Mutating a minibinder against a lactoylglutathione lyase family protein

The target was a lactoylglutathione lyase family protein from Actinoalloteichus.

Target sequence: MARSSVFDRRVHDVSEVVSFVPYAHVRDLGRSTAFYQAVGLTSVESVERTGRTVWALLAAGSAMLMIAQADDLVDPHRQGVLFYLHVTDVVALRNRLTAAGLAPGPLSHPDHMPRGEFRLVDPDGYVLLIGQLSEAIDG

Starting binder: SDPNVLELGNDDGIRVRVDLRAARRVHRALQKEFSKEEAAELLVGVLAAAFSELDEQAAKESGGPVSEENAPFSSAEVAAFLERLRRRLLEQ

The two are predicted to dock like this:
Amino acid sequence: MARSSVFDRRVHDVSEVVSFVPYAHVRDLGRSTAFYQAVGLTSVESVERTGRTVWALLAAGSAMLMIAQADDLVDPHRQGVLFYLHVTDVVALRNRLTAAGLAPGPLSHPDHMPRGEFRLVDPDGYVLLIGQLSEAIDG
Amino acid sequence: SDPNVLELGNDDGIRVRVDLRAARRVHRALQKEFSKEEAAELLVGVLAAAFSELDEQAAKESGGPVSEENAPFSSAEVAAFLERLRRRLLEQ
């Protein structure tokens, strides 16, 4: 394929990040897999050790998260990372998570997320901030 | 054997598994921004990270540095498995 126009930044030897996949340690991989599946991720790759899963790649579309069995103590009250997710229907997901016995936080409508957002805490204290993108001009 | 699963196992009960239907969906989604070959390399790279984690765990359990002697899979087995995944993704 011919090279693109002079506006193609890649022809100027610019180093760009091409992907970014978080790697989160969890206390119980089976519980965490079930949690993220309830949120809407699918297990793509996994490693078992003597019949127990100890690592998994979870994905939704091109979004990916690795989870791995922790060797050390995980303190659920000291996690310094949140996961920020966008979904197509935040109300429907919140209702589904409630029906599944998870404890999603209240729906709110901050200016940057007028269709709504809520928080959900995973089994290891990682907070998911879950919102719905506006399809057009914010209402 | 399931044609939609790639698997590599050893005598110590470690098994590495890829769900090819799920992997192909991710591969197609990645192609919105990447070439077919680049998207395959991203997925292969994540799996390569899983093998590196296995090596680190084996070294920790043996009390020494990462070594071929303690690795759950040989370098040749890892390379062949990663190439199997790459090939199965690119056949689409």

All structures and binding outcomes here were computed predictions, not laboratory measurements.

Trial 1 made K60A in the binder's second helix and was expected to leave affinity about level with the parent, meaning the best design so far. K60 had formed a salt bridge with target D71, whereas alanine made no lasting contact. The bridge therefore seemed dispensable, and the starting design remained the parent.

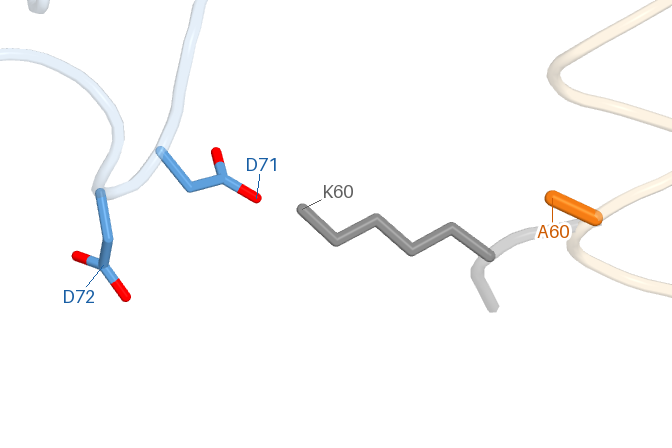
K60A near target D71 and D72, with the old side chain in gray, the new one in orange and target residues in blue. The close-ups each come from a single predicted structure, whose polar contacts are dashed; the description keeps to bonds found in a majority of the models.

Trial 2, V16A/V46A, also brought no appreciable change in predicted affinity. On the binder's second strand, position 16 went from packing against target V47 to grazing it. In the second helix, A46 still met target W55 and L57 but lost M66. Binder I14 gained contact with target R49, perhaps offsetting these losses. Neither alanine was kept.

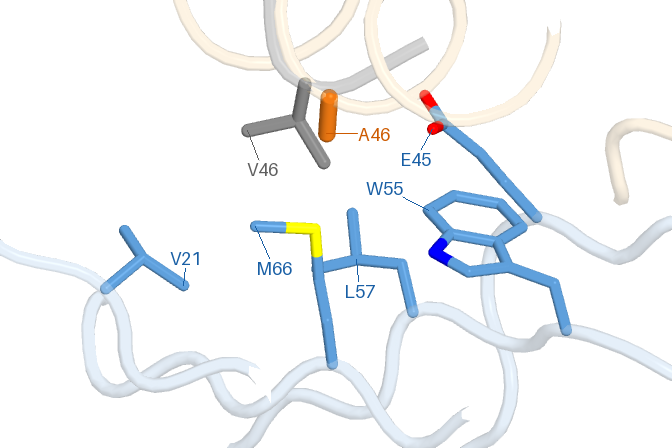
V46A among target V21, E45, W55, L57 and M66.

In trial 3, the loop mutation D12N was expected to make little difference to affinity and was set aside. Both residues only brushed target T50, suggesting that the negative charge mattered little at this fringe position.

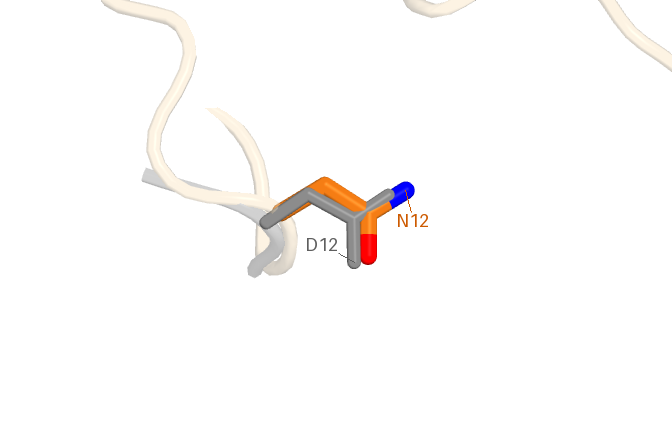
D12N, with no target residue near enough to draw.

Trial 4 tested K60R, with predicted affinity again about unchanged. Arginine preserved the salt bridge to target D71. Since keeping and removing the bridge had fared alike, it probably contributed little. The parent kept its lysine.

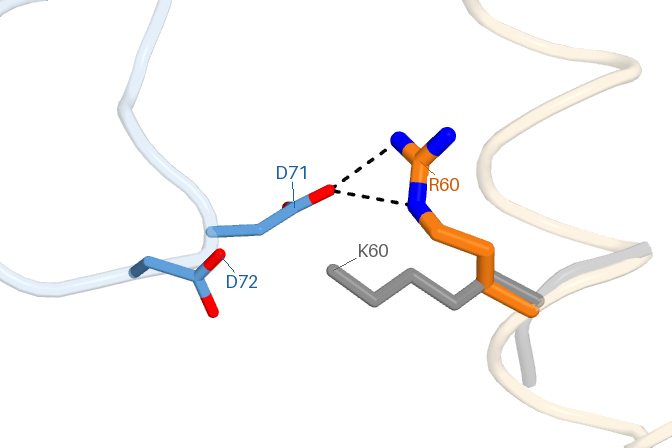
K60R beside target D71 and D72.

Trial 5 combined V16T/E61P and was expected to reduce affinity greatly. Threonine still lay against target V47, but proline gave up the salt bridge from binder E61 to target R49. Contacts also shifted along the second helix, where V46 lost target W55 and M66 while L47 and L54 gained W55. Proline lacks the amide hydrogen that helices rely on, so it may have distorted the backbone, although the more polar T16 could have shared the blame. The pair was discarded.

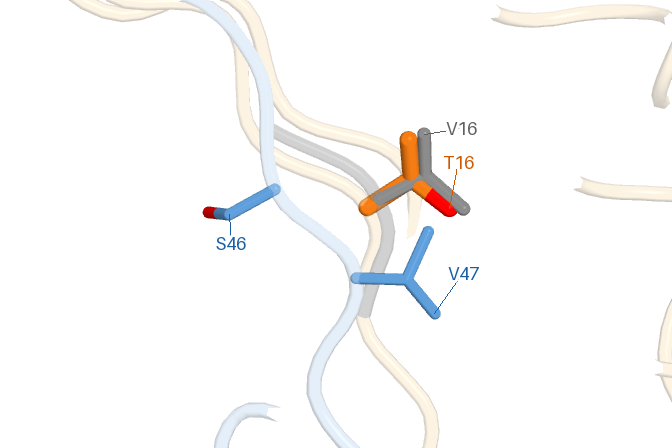
V16T next to target S46 and V47.

For trial 6, L43M/L54F, a large reduction in affinity was expected, and the parent stood. Both sites lay in the second helix. L43 had lightly touched target E45, L57 and M64, and methionine reached only E45. F54 kept leucine's contact with target V47 and added W55. The aromatic ring may have been too bulky for the helix to sit well, but the contacts alone did not explain the loss, and neither mutation was tested separately.

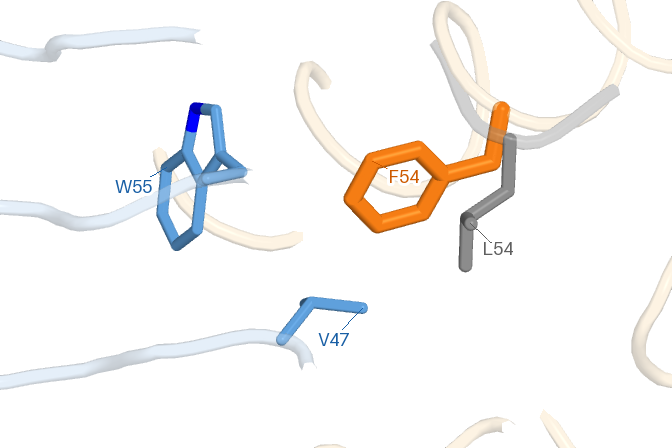
L54F with target V47 and W55.

Trial 7 introduced L47M into the same helix and was expected neither to enhance nor to reduce affinity noticeably. Methionine rested against target E45, as leucine had, and added a hydrogen bond to it involving the backbone. Binder E38 also reached target V6 and F7, and binder L42 reached F7. These extra contacts brought no evident benefit, and the mutation was not retained.

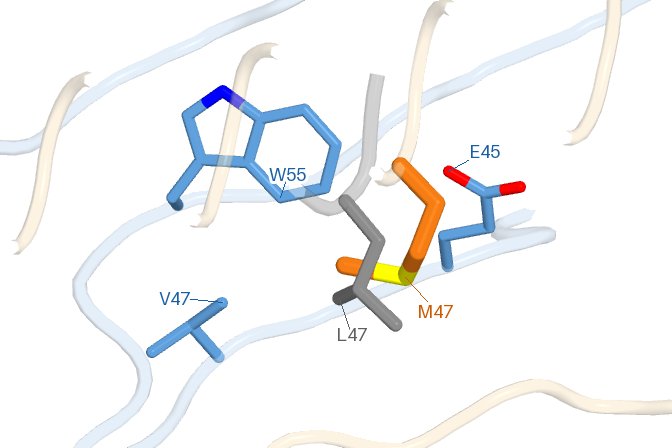
L47M near target E45, V47 and W55.

Trial 8 placed R15F/V16L on the second strand; it was expected to reduce affinity and was dropped. Position 15 kept its backbone hydrogen bond with target E48, and position 16 still packed against target V47. Losing a positive charge near E48, or replacing a valine well suited to strands, might have been responsible, but the contacts offered no clear cause.

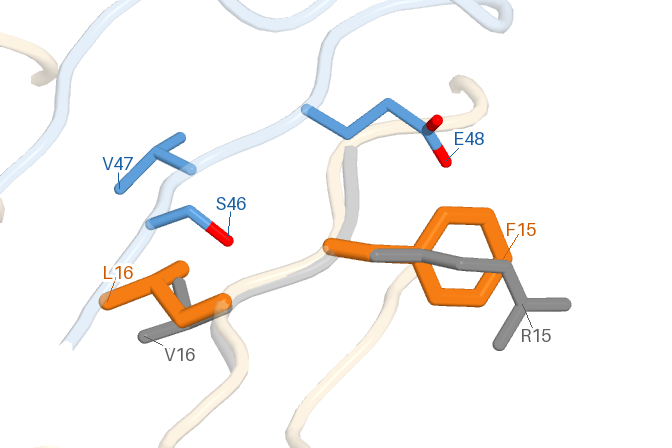
R15F/V16L alongside target S46, V47 and E48.

With R15S/R17S in trial 9, expected affinity stayed close to the parent's. The serines preserved the backbone hydrogen bonds to target E48 and S46, respectively. Strands pair through their main chains, which probably explained why both long, charged side chains could go. The serines were not carried forward.

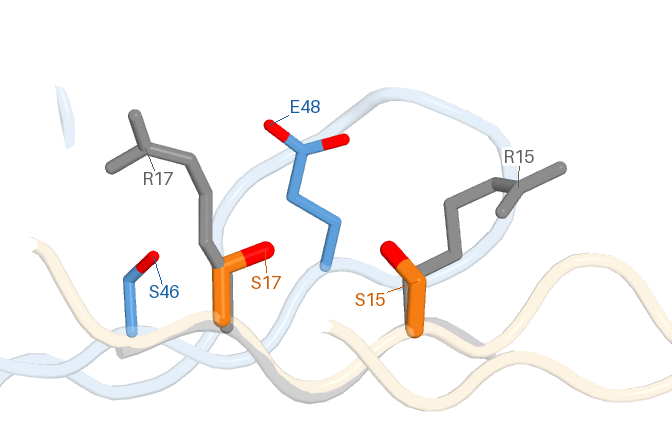
R15S/R17S with target S46 and E48.

Trial 10, L43D, left predicted affinity roughly where it was. Aspartate grazed target E45 and gave up leucine's faint contacts with L57 and M64, while binder V46 picked up target M64. Tolerance of an acid near a glutamate suggested that position 43 was not tightly buried. The parent was unchanged.

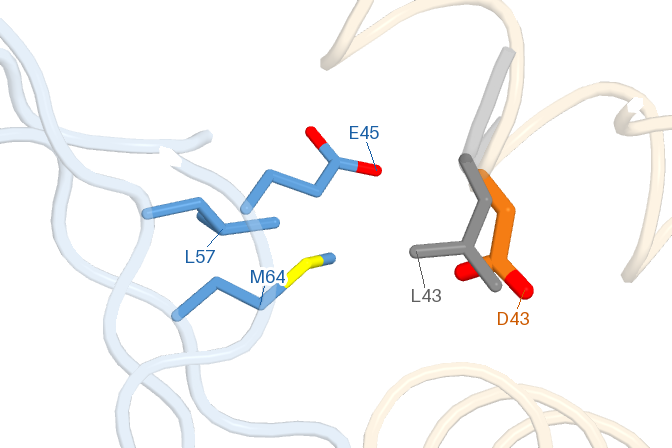
L43D near target E45, L57 and M64.

Trial 11 enlarged two side chains through A29V/V46L, and affinity was expected to fall sharply. In the first helix, V29 met target G61 and S62 just as alanine had. L46 kept target L57 but traded W55 and M66 for M64. Extra bulk at either site could have pushed its helix out of place, which would fit the earlier tolerance of alanine at 46. Both mutations were rejected.

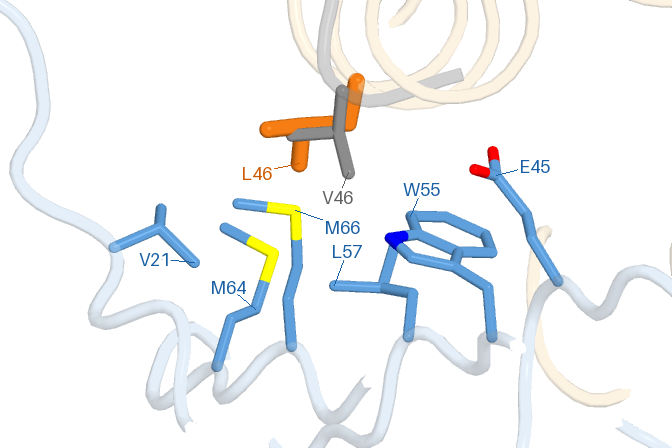
V46L among target V21, E45, W55, L57, M64 and M66.

In trial 12, D19Y on the second strand was expected to reduce affinity, so it was not kept. Tyrosine retained the backbone hydrogen bond with target V44, packed against V44 and E45, and hydrogen-bonded to target S46. These gains did not account for the outcome; accommodating the large ring may have carried a cost.

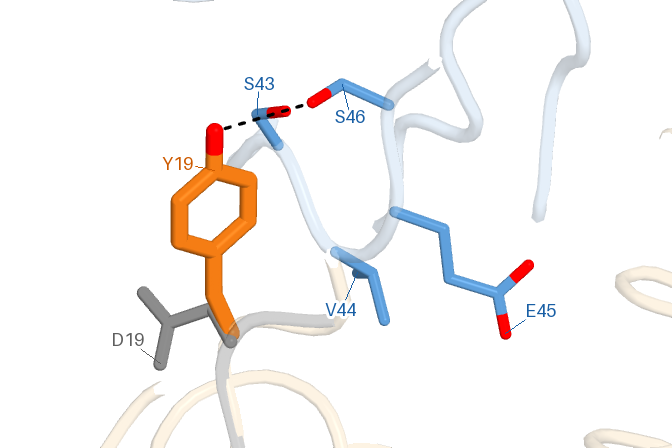
D19Y beside target S43, V44, E45 and S46.

Trial 13 tried D19Q, for which expected affinity about matched the parent's. Glutamine held the same backbone bond and leaned on target V44. Because it also removed the negative charge, tyrosine's penalty more likely came from size or shape. D19 stayed in the parent.

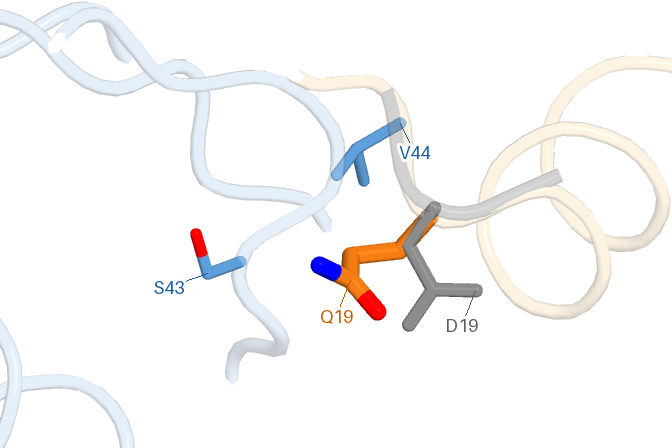
D19Q beside target S43 and V44.

Trial 14 made F34H/L47H and was expected to enhance affinity. In a binder loop, F34 had packed against target V18, whereas H34 had no persistent partner. H47 extended leucine's packing from target E45 to V44 and L57, and hydrogen-bonded to E45. Meanwhile, binder V46 moved from target W55 and M66 to V21 and M64, and binder V16 gained target E45. This trial alone could not assign credit to either histidine. The double mutant became the parent.

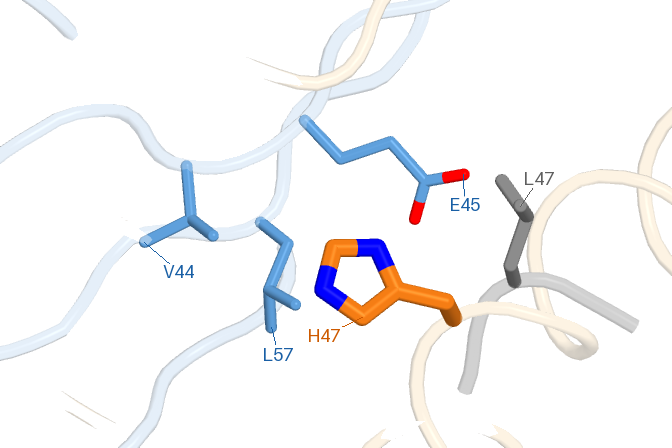
L47H with target V44, E45 and L57.

Trial 15 applied R15F/H47Y to this new parent, and a steep reduction in affinity was expected. F15 maintained the backbone bond with target E48. Y47 packed against target V44, E45 and L57 but lost the hydrogen bond to E45. Its larger ring may have crowded the site, although R15F had also appeared in an earlier unfavorable pair. Neither mutation was adopted.

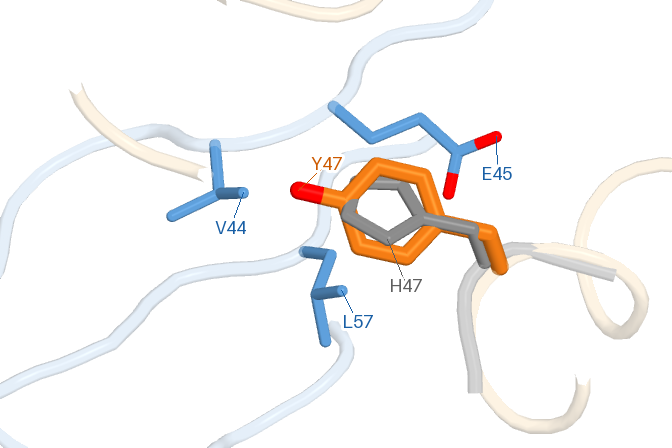
H47Y with target V44, E45 and L57.

Trial 16, the reversion H47L, was expected to enhance affinity and was kept. Leucine packed only against target E45, without the hydrogen bond, while binder V16 lost target V47 and binder V46 lost target L57. Histidine's added contacts thus appeared unnecessary, and a nonaromatic, hydrophobic side chain may simply have fitted better. The result pointed to F34H as the source of the gain in trial 14.

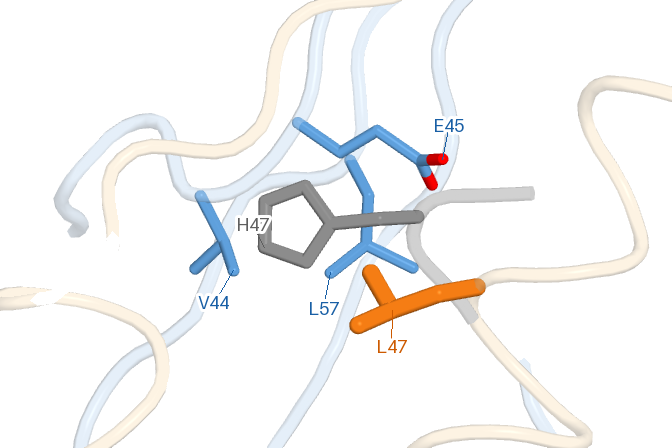
H47L with target V44, E45 and L57.

The best design overall came from trial 16: SDPNVLELGNDDGIRVRVDLRAARRVHRALQKEHSKEEAAELLVGVLAAAFSELDEQAAKESGGPVSEENAPFSSAEVAAFLERLRRRLLEQ

It differed from the start only by F34H, yet its predicted affinity was far higher. Since H34 made no steady target contact, the benefit was probably indirect. Removing phenylalanine may have let the second helix settle differently, as binder L42 now lay against target F7, V18 and S19, with binder E38 and E41 also against F7.

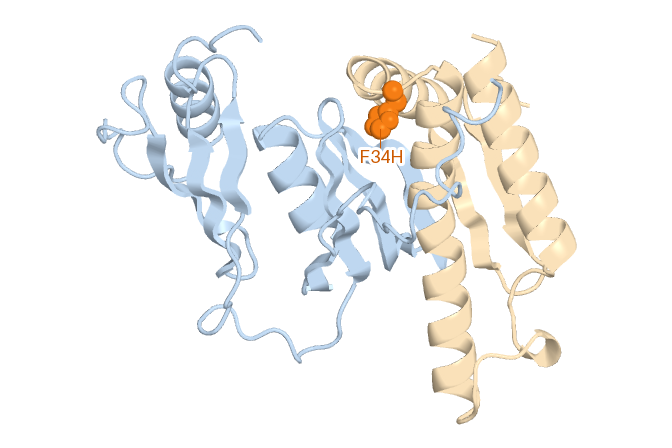
The final complex, with the target in pale blue, the binder in pale orange and the F34H side chain as orange spheres.

Taken together, the predictions favored a binder strand whose positions 13, 15, 17 and 19 paired through the backbone with target T50, E48, S46 and V44. Polar side chains served well at 15, 17 and 19. They also favored modestly sized hydrophobic residues along the second helix, with L42 on target F7 and V18, V46 on V21 and M64, L47 on E45, A49 on M66, A50 on W55 and L54 on V47. Around these, binder E53 hydrogen-bonded to target Y23, binder E61 bridged to target R49, and binder A22, A29 and L30 covered target V44, G61 and S62.

At binder position 34, the predictions preferred histidine to phenylalanine, while 12, 43 and 60 tolerated changes of charge. They disfavored tyrosine at 19 and, relative to leucine, histidine at 47. With less certainty, because the mutations came in pairs, they argued against proline at 61, aromatic rings at 15 and 54, tyrosine at 47, and added bulk at 16, 29 and 46.